# Reshaping a nanobody against a HicA family toxin

The target is a HicA family toxin from a type II toxin-antitoxin system of Brachyspira intermedia, possibly a single domain of the protein.

Target sequence: MSKLILKDAKTIEKLLLLLELVQQRQKGSHAFYKHEDGRCTVITFHSSKVISRPLIRKILNEINLYVEEYNNLIEKL

Starting nanobody: QVQLVESGGGLVQAEGSLRLSCLVSGDTSDAIFYGWYRQAPGKQREFVARITLFGRPNYADSVRGRFTISKDNSKKTLYLQMGSLQPEDTAVYYCRLLTLDSYWGQGTQVTVSS

The predicted pose of the binder on its target:
Amino acid sequence: MSKLILKDAKTIEKLLLLLELVQQRQKGSHAFYKHEDGRCTVITFHSSKVISRPLIRKILNEINLYVEEYNNLIEKL
Amino acid sequence: QVQLVESGGGLVQAEGSLRLSCLVSGDTSDAIFYGWYRQAPGKQREFVARITLFGRPNYADSVRGRFTISKDNSKKTLYLQMGSLQPEDTAVYYCRLLTLDSYWGQGTQVTVSS
Repeated sequence: MSKLILKDAKTIEKLLLLLELVQQRQKGSHAFYKHEDGRCTVITFHSSKVISRPLIRKILNEINLYVEEYNNLIEKL
Repeated sequence: QVQLVESGGGLVQAEGSLRLSCLVSGDTSDAIFYGWYRQAPGKQREFVARITLFGRPNYADSVRGRFTISKDNSKKTLYLQMGSLQPEDTAVYYCRLLTLDSYWGQGTQVTVSS
């Protein structure tokens, strides 16, 4: 099992858009994303700070993506 | 460089079953996921099912529990097993491969009679 690669919120947003999640709303620094299949998640934009490993893992579970699939995709973004 | 060819569509009675196939040819080394979409007359194309390279599927709510997406890597074929079909499932079904670009098949007609 590959080690989870950490990235900032802007890079995670690029991943969500690539996977066809669409921003539904943004309140302050919180942006809500939803796919037409019902999957949804939230990212919080905080300058250039990387998102913590537990929060990235939570996002991956909510968008139903394995860590290895995530690692392969995120390095291309 | 990538071609997707659907087959298996046709006319089927309500509550019936049908299996769609999508033969994938060309270089798929950059593949992100494979999917099925459909477009009914007068409507926008909508998501049906997706499967990642490692086999994790996702389904639209309208088909969850009735449709199964799968992939046979040895045959380079994506499948959609459709069960408990209803007239509202009538549509042209499209196979999709997502890379950084997007590739679509030509579509196959599925018609469900009442």

The site spans helix residues (Leu18, Leu19, Glu68, Glu69, Leu73, Lys76), strand residues (His35, Arg39) and loop residues (Glu20, Glu36, Asp37, Asn64, Leu65, Tyr66, Leu77). Numbering runs sequentially along each chain, not by an antibody scheme.

All structures here are modelled, and every outcome is predicted from them rather than measured. Each mutant carries swaps in the nanobody and is compared with the working design, the best one so far.

## R50Q/R56N/L100F

What happens when two CDR2 arginines become amides and a CDR3 leucine becomes aromatic?

Result: The mutant is more likely to bind, by the model, and becomes the working design. The start has no reliable placement on the target. Now Gln50 hydrogen-bonds to target Arg39, Asn56 packs against and hydrogen-bonds to target Asn64 and Tyr66, and Phe100 rests on target Leu18 and Lys76. Removing positive charge near Arg39 plausibly helps, though no swap is isolated.

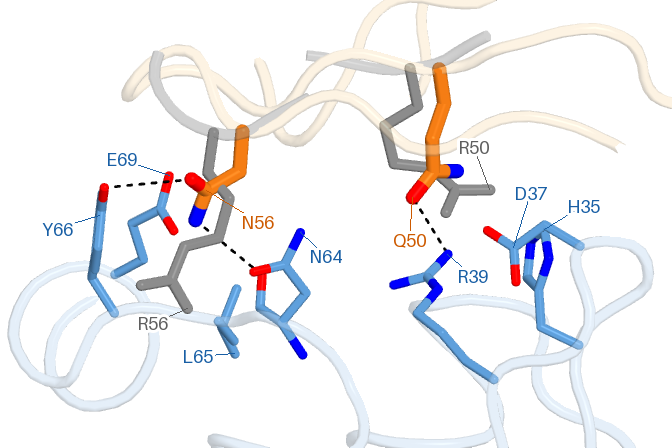
R56N and R50Q near target Arg39, Asn64 and Tyr66, with old side chains gray, new ones orange and target residues blue. Each close-up shows one of several predicted models, with close polar atoms joined by dashes; the discussion ignores those that don't recur across predictions.

## I32V

Does a smaller side chain at CDR1 position 32 matter?

Result: Predicted binding is about the same, so the working design stays. Valine covers target Leu18 and Leu73 just as isoleucine does, suggesting that this hydrophobic patch does not need the extra carbon.

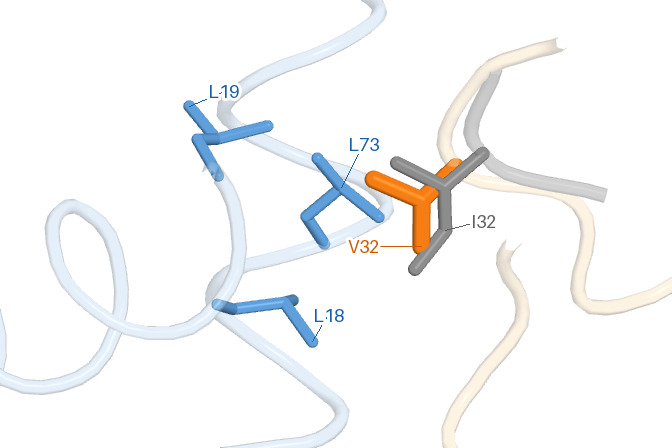
I32V beside target Leu18, Leu19 and Leu73.

## F33Q/Q50R/T99R

How does the nanobody fare with glutamine in CDR1 and arginines in CDR2 and CDR3?

Result: The model finds it less likely to bind, and the swaps are dropped. Before, Phe33 lies against target Glu20, Gln50 hydrogen-bonds to target Arg39 and Thr99 grazes target Leu18. Afterward no dependable arrangement emerges. Repulsion between Arg50 and Arg39 is one possible cause, and losing the ring at 33 is another.

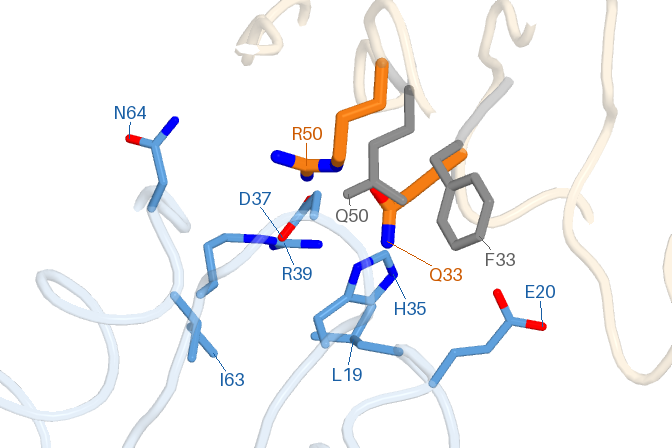
Q50R and F33Q with target Leu19, Glu20 and Arg39.

## T52A/L53I/T99P

What follows from alanine and isoleucine in CDR2, with proline in CDR3?

Result: Binding becomes far less likely, by the model, and nothing is kept. The complex no longer has a trustworthy geometry. Alanine cannot make Thr52's hydrogen bond to target Glu69. Leu53 and Thr99 only brush target Glu69 and Leu18, respectively, but branching near the backbone or a rigid proline could distort their loops.

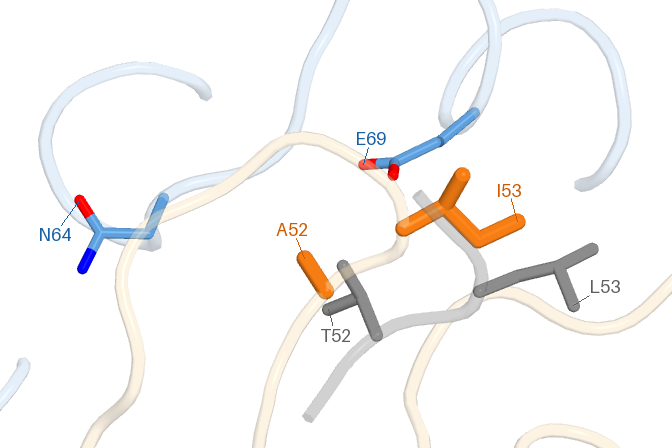
T52A and L53I near target Asn64 and Glu69.

## F54M

What does a flexible methionine do in place of the ring at CDR2 position 54?

Result: The predicted chance of binding hardly moves, and Phe54 stays. Both residues pack against target Tyr66, Glu68 and Glu69, with a backbone hydrogen bond to Glu69. Aromaticity seems unnecessary here.

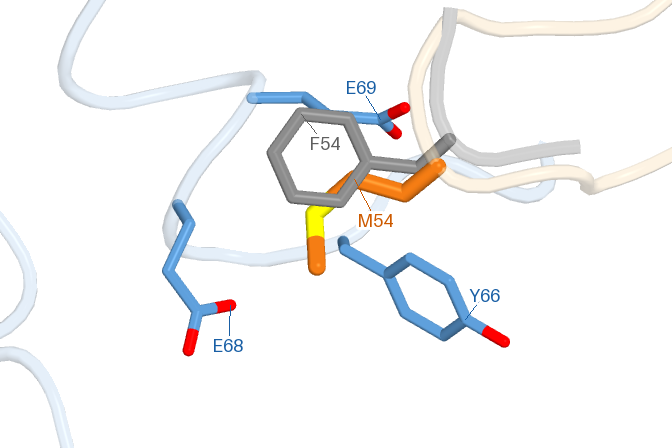
F54M against target Tyr66, Glu68 and Glu69.

## F54W/Y59P/L98Y

What about tryptophan at 54, proline at 59 and tyrosine at 98?

Result: This mutant is about as likely to bind, by the model, and is not adopted. Trp54 keeps phenylalanine's contacts, while positions 59 and 98 still only skim target Asp37 and Leu18, respectively. Elsewhere, nanobody Asp30 loses its salt bridge to target Lys76, and nanobody Tyr37 and Phe47 lose hydrogen bonds to target Glu20 and Glu36, at no evident net cost.

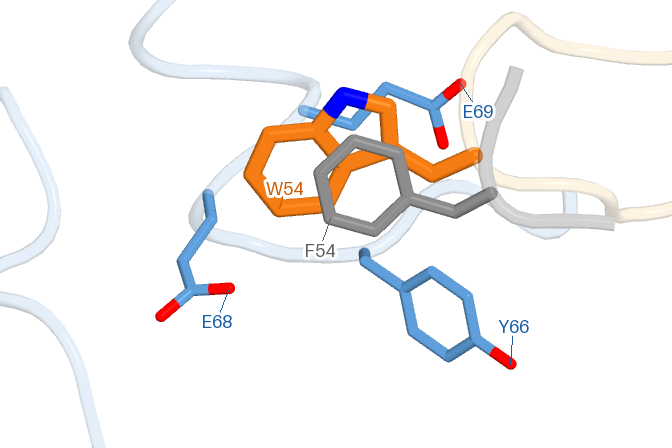
F54W against target Tyr66, Glu68 and Glu69.

## N56K/N58S/Y59V

How does CDR2 respond to lysine, serine and valine at 56, 58 and 59?

Result: The model sees little difference, so the working design stands. Lys56 still packs on target Asn64 and Tyr66 and hydrogen-bonds to Asn64, but lacks asparagine's bond to Tyr66. Ser58 trades contacts with target Arg39 and Asn64 for a hydrogen bond to target Asp37, which position 59 still just grazes. Nanobody Gln50 gains a bond to target His35, while Phe33 leaves target Glu20. These gains and losses may cancel.

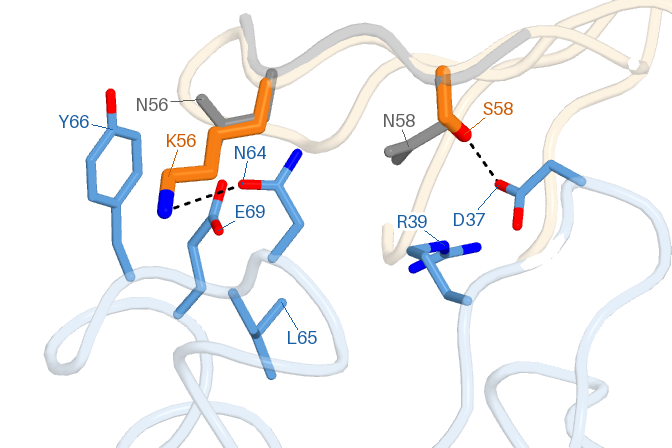
N56K and N58S near target Asp37, Arg39, Asn64 and Tyr66.

## T52N/N58D

What if position 52 takes an amide and position 58 an acid?

Result: The pair makes binding far less likely in the model and is discarded. Thr52 hydrogen-bonds to target Glu69, and Asn58 lies on target Arg39 while bonding to target Asn64; the mutant has no reliable docking arrangement. Asp58 might be repelled by target Asp37 despite the nearby arginine, or Asn52 might fit poorly.

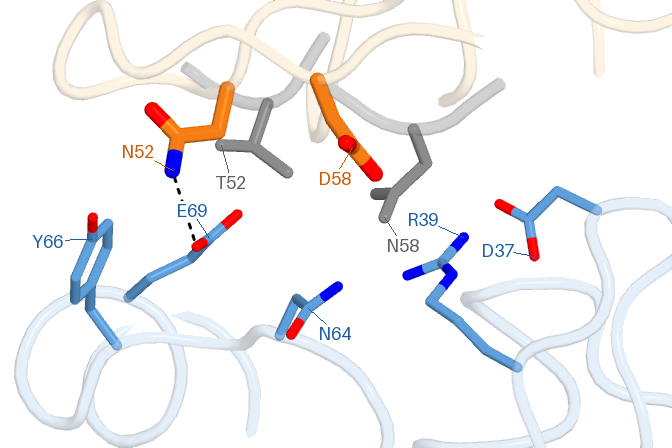
N58D and T52N near target Asp37, Arg39, Asn64 and Glu69.

## I32L/F54W

How does leucine at 32 combine with tryptophan at 54?

Result: By the model, the mutant is less likely to bind, and it is set aside. Its placement is uncertain, whereas Ile32 sits on target Leu18 and Leu73, and Phe54 on target Tyr66, Glu68 and Glu69. Trp54 is tolerated in another combination, so suspicion leans toward leucine, which lacks the beta branch of isoleucine and valine.

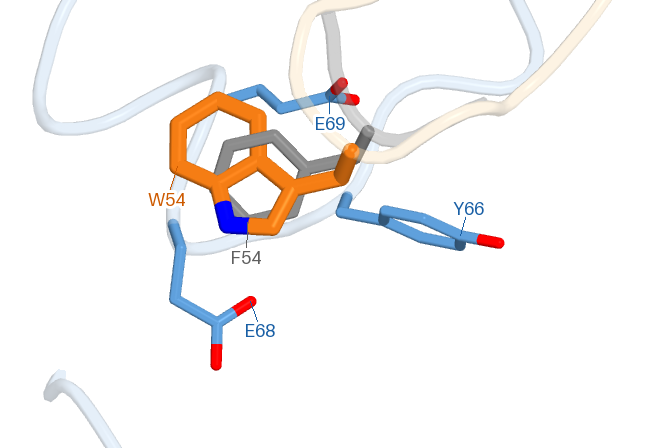
F54W beside target Tyr66, Glu68 and Glu69.

## L98K

What does a positive charge do at CDR3 position 98?

Result: This single swap makes the nanobody far more likely to bind, by the model, and enters the working design. Leu98 only grazes target Leu18, and Lys98 grazes both Leu18 and target Glu20. Meanwhile nanobody Asp30 loses its salt bridge to target Lys76, and nanobody Tyr37 its hydrogen bond to Glu20. The contacts do not explain the gain, although longer-range attraction to Glu20 is plausible.

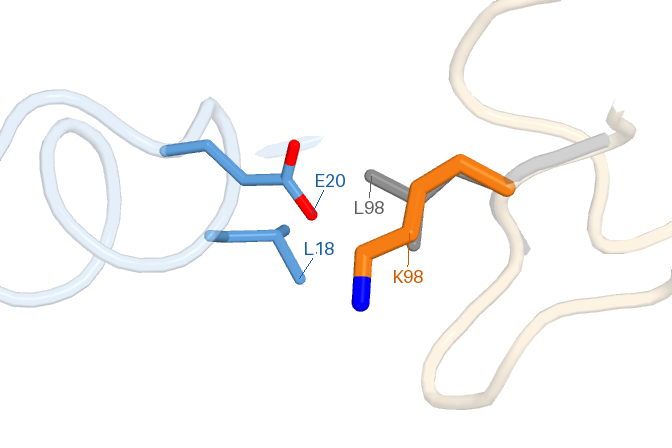
L98K near target Leu18 and Glu20.

## Y59L/F100G

What comes of leucine at 59 and no side chain at 100?

Result: Modelled binding is essentially unchanged, and neither swap is kept. Phe100 packs on target Leu18 and Leu77, while glycine makes no lasting contact. Position 59 still skims target Asp37, and nanobody Thr52 gains packing on target Glu69. The ring at 100 appears dispensable in this setting.

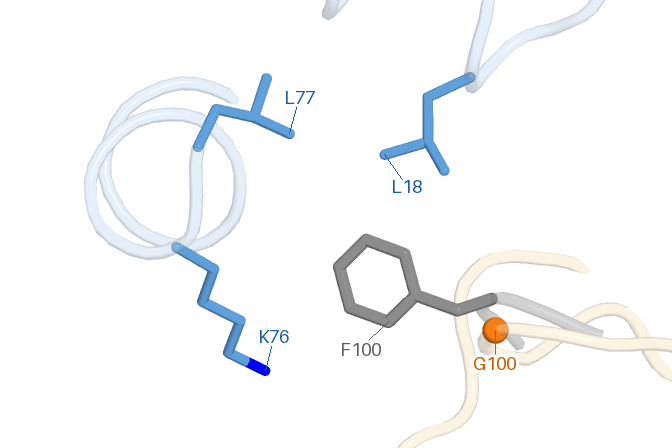
F100G near target Leu18, Lys76 and Leu77.

## I32V/F54L

How do smaller hydrophobic residues at both 32 and 54 perform?

Result: The model rates the mutant more likely to bind, and both swaps carry forward. Val32 retains target Leu18 and Leu73. Leu54 keeps the packing on target Tyr66 and Glu69 and the backbone bond to Glu69, but lets go of Glu68. Nanobody Asp30 regains its salt bridge to target Lys76, while Phe47 loses its backbone bond to target Glu36. I32V alone is neutral in an earlier design, which hints at leucine without proving its role.

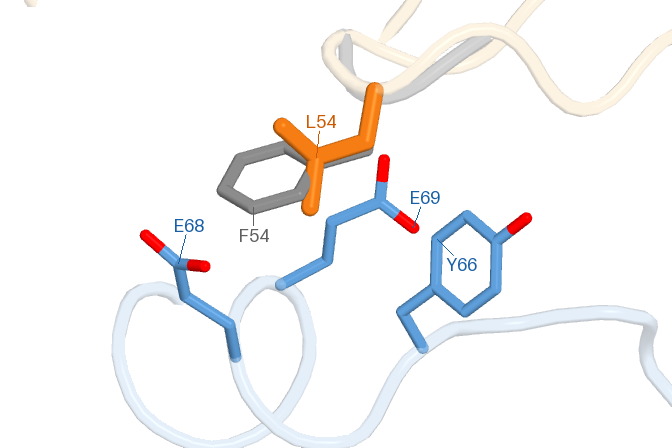
F54L against target Tyr66, Glu68 and Glu69.

## L54F/P57F/F100W

What happens with larger, aromatic residues at 54, 57 and 100?

Result: They leave the nanobody less likely to bind, by the model, and are dropped. Phe54 reaches target Glu68 but loses the backbone bond to Glu69. Position 57 keeps its backbone bond to target Asn64, and Trp100 covers target Leu18, Lys76 and Leu77 as phenylalanine does. Nanobody Phe47 recovers its bond to target Glu36, but Asp30 and Gln50 lose their links to target Lys76 and His35. The bulk may shift the fit.

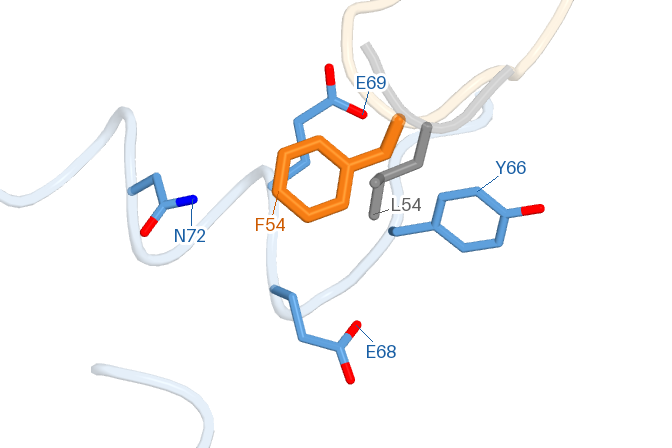
L54F near target Tyr66, Glu68 and Glu69.

## T52L/L53A/G55D

What is the effect of leucine, alanine and aspartate around the CDR2 tip?

Result: Binding is more likely, by the model, and this becomes the working design. Leu52 packs on target Glu69 in place of threonine's hydrogen bond. Ala53 only brushes Glu69, losing Leu53's backbone bond, and Asp55 lacks even glycine's light contact with it.

Nanobody Asn56 now hydrogen-bonds to Glu69, giving up its bond to target Tyr66 and its packing on Asn64. Gln50 loses its bond to target His35. Framework Phe47 regains its bond to target Glu36, though this brings nanobody Glu46 near that like charge. The loop may be seated better overall, but no single swap can take the credit.

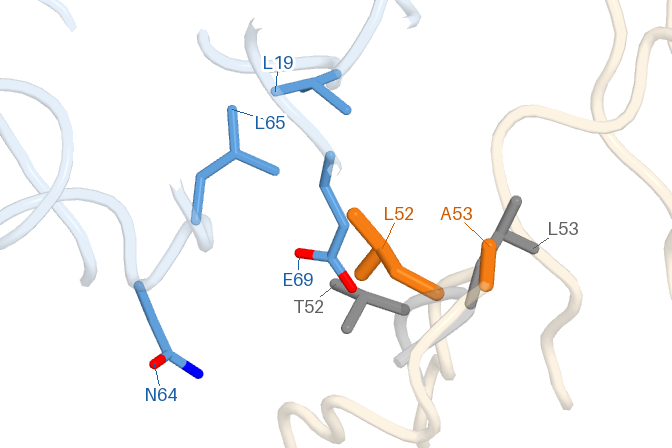
T52L and L53A near target Leu19, Leu65 and Glu69.

## V32I/Q50R/L52T

What if positions 32, 50 and 52 return to their starting residues?

Result: The model makes this mutant far less likely to bind, so the working design holds. Ile32 keeps valine's contacts, and Thr52 both packs on and hydrogen-bonds to target Glu69. Arg50, however, replaces a hydrogen bond to target Arg39 with a like-charge encounter. Nanobody Phe33 also leaves target Leu19 and Glu20, and Leu54 loses its backbone bond to Glu69. Repulsion is the leading suspect, consistent with the earlier Arg50 designs.

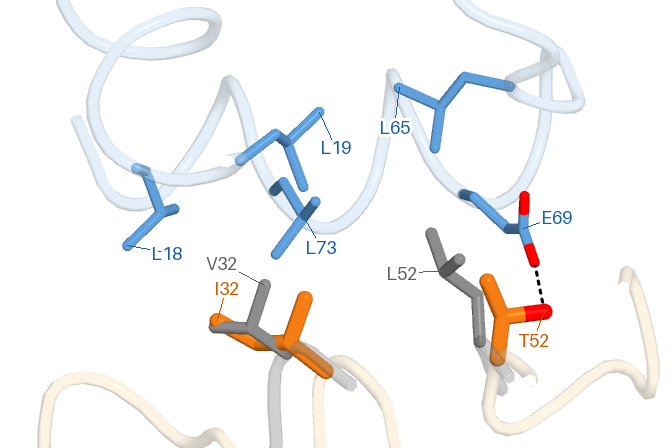
V32I and L52T near target Leu18, Glu69 and Leu73.

## F33Y/N56S

How do tyrosine at 33 and serine at 56 fare?

Result: Together they are far less likely to support binding, by the model, and neither is kept. Tyr33 hydrogen-bonds to target Glu20 but loses phenylalanine's packing on Leu19 and Glu20. Ser56 keeps the bond to target Glu69, yet loses asparagine's bonds to Asn64 and packing on Tyr66. New contacts from nanobody Ser29 to target Lys76 and Lys98 to Glu20, plus relief of the Glu46 charge encounter, apparently cannot compensate.

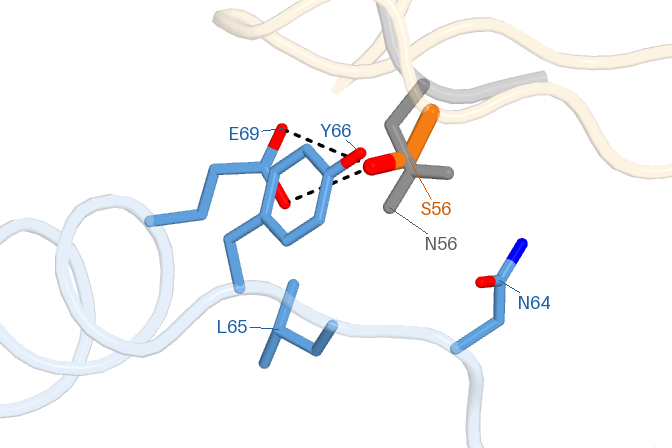
N56S near target Asn64, Tyr66 and Glu69.

## What this target wants

The best design carries I32V/R50Q/T52L/L53A/F54L/G55D/R56N/L98K/L100F. By the model, it is far more likely to bind than the start, and its interface is predicted with confidence.

Final sequence: QVQLVESGGGLVQAEGSLRLSCLVSGDTSDAVFYGWYRQAPGKQREFVAQILALDNPNYADSVRGRFTISKDNSKKTLYLQMGSLQPEDTAVYYCRLKTFDSYWGQGTQVTVSS

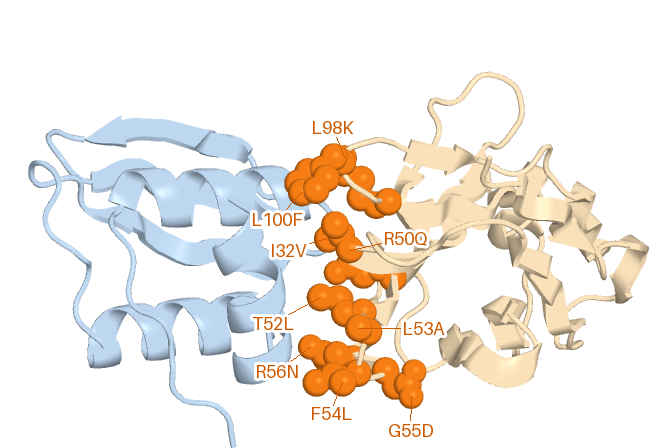
The final complex, with the target pale blue, the nanobody pale orange and side chains that differ from the start as orange spheres.

The predictions favor an interface carried largely by CDR2. It has neutral Gln50 facing target Arg39, leucines at 52 and 54 against target Glu69, and asparagines at 56 and 58 hydrogen-bonding to target Asn64. Leu54 and Asn56 also pack on target Tyr66.

In CDR1, they favor a beta-branched hydrophobic residue at 32 on target Leu18 and Leu73, and phenylalanine at 33 on Leu19 and Glu20. Nanobody Asp30 and Arg96 form salt bridges with target Lys76 and Glu20, and framework Phe47 covers target His35, Glu36 and Asp37. Lysine at 98 gives the clearest single-swap gain despite little direct contact, while positions 59 and 100 seem tolerant.

Above all, the predictions argue against arginine at 50. They also disfavor polar replacements for Phe33, alanine or asparagine at 52, aspartate at 58 and added aromatic bulk, though all these warnings come from combined swaps.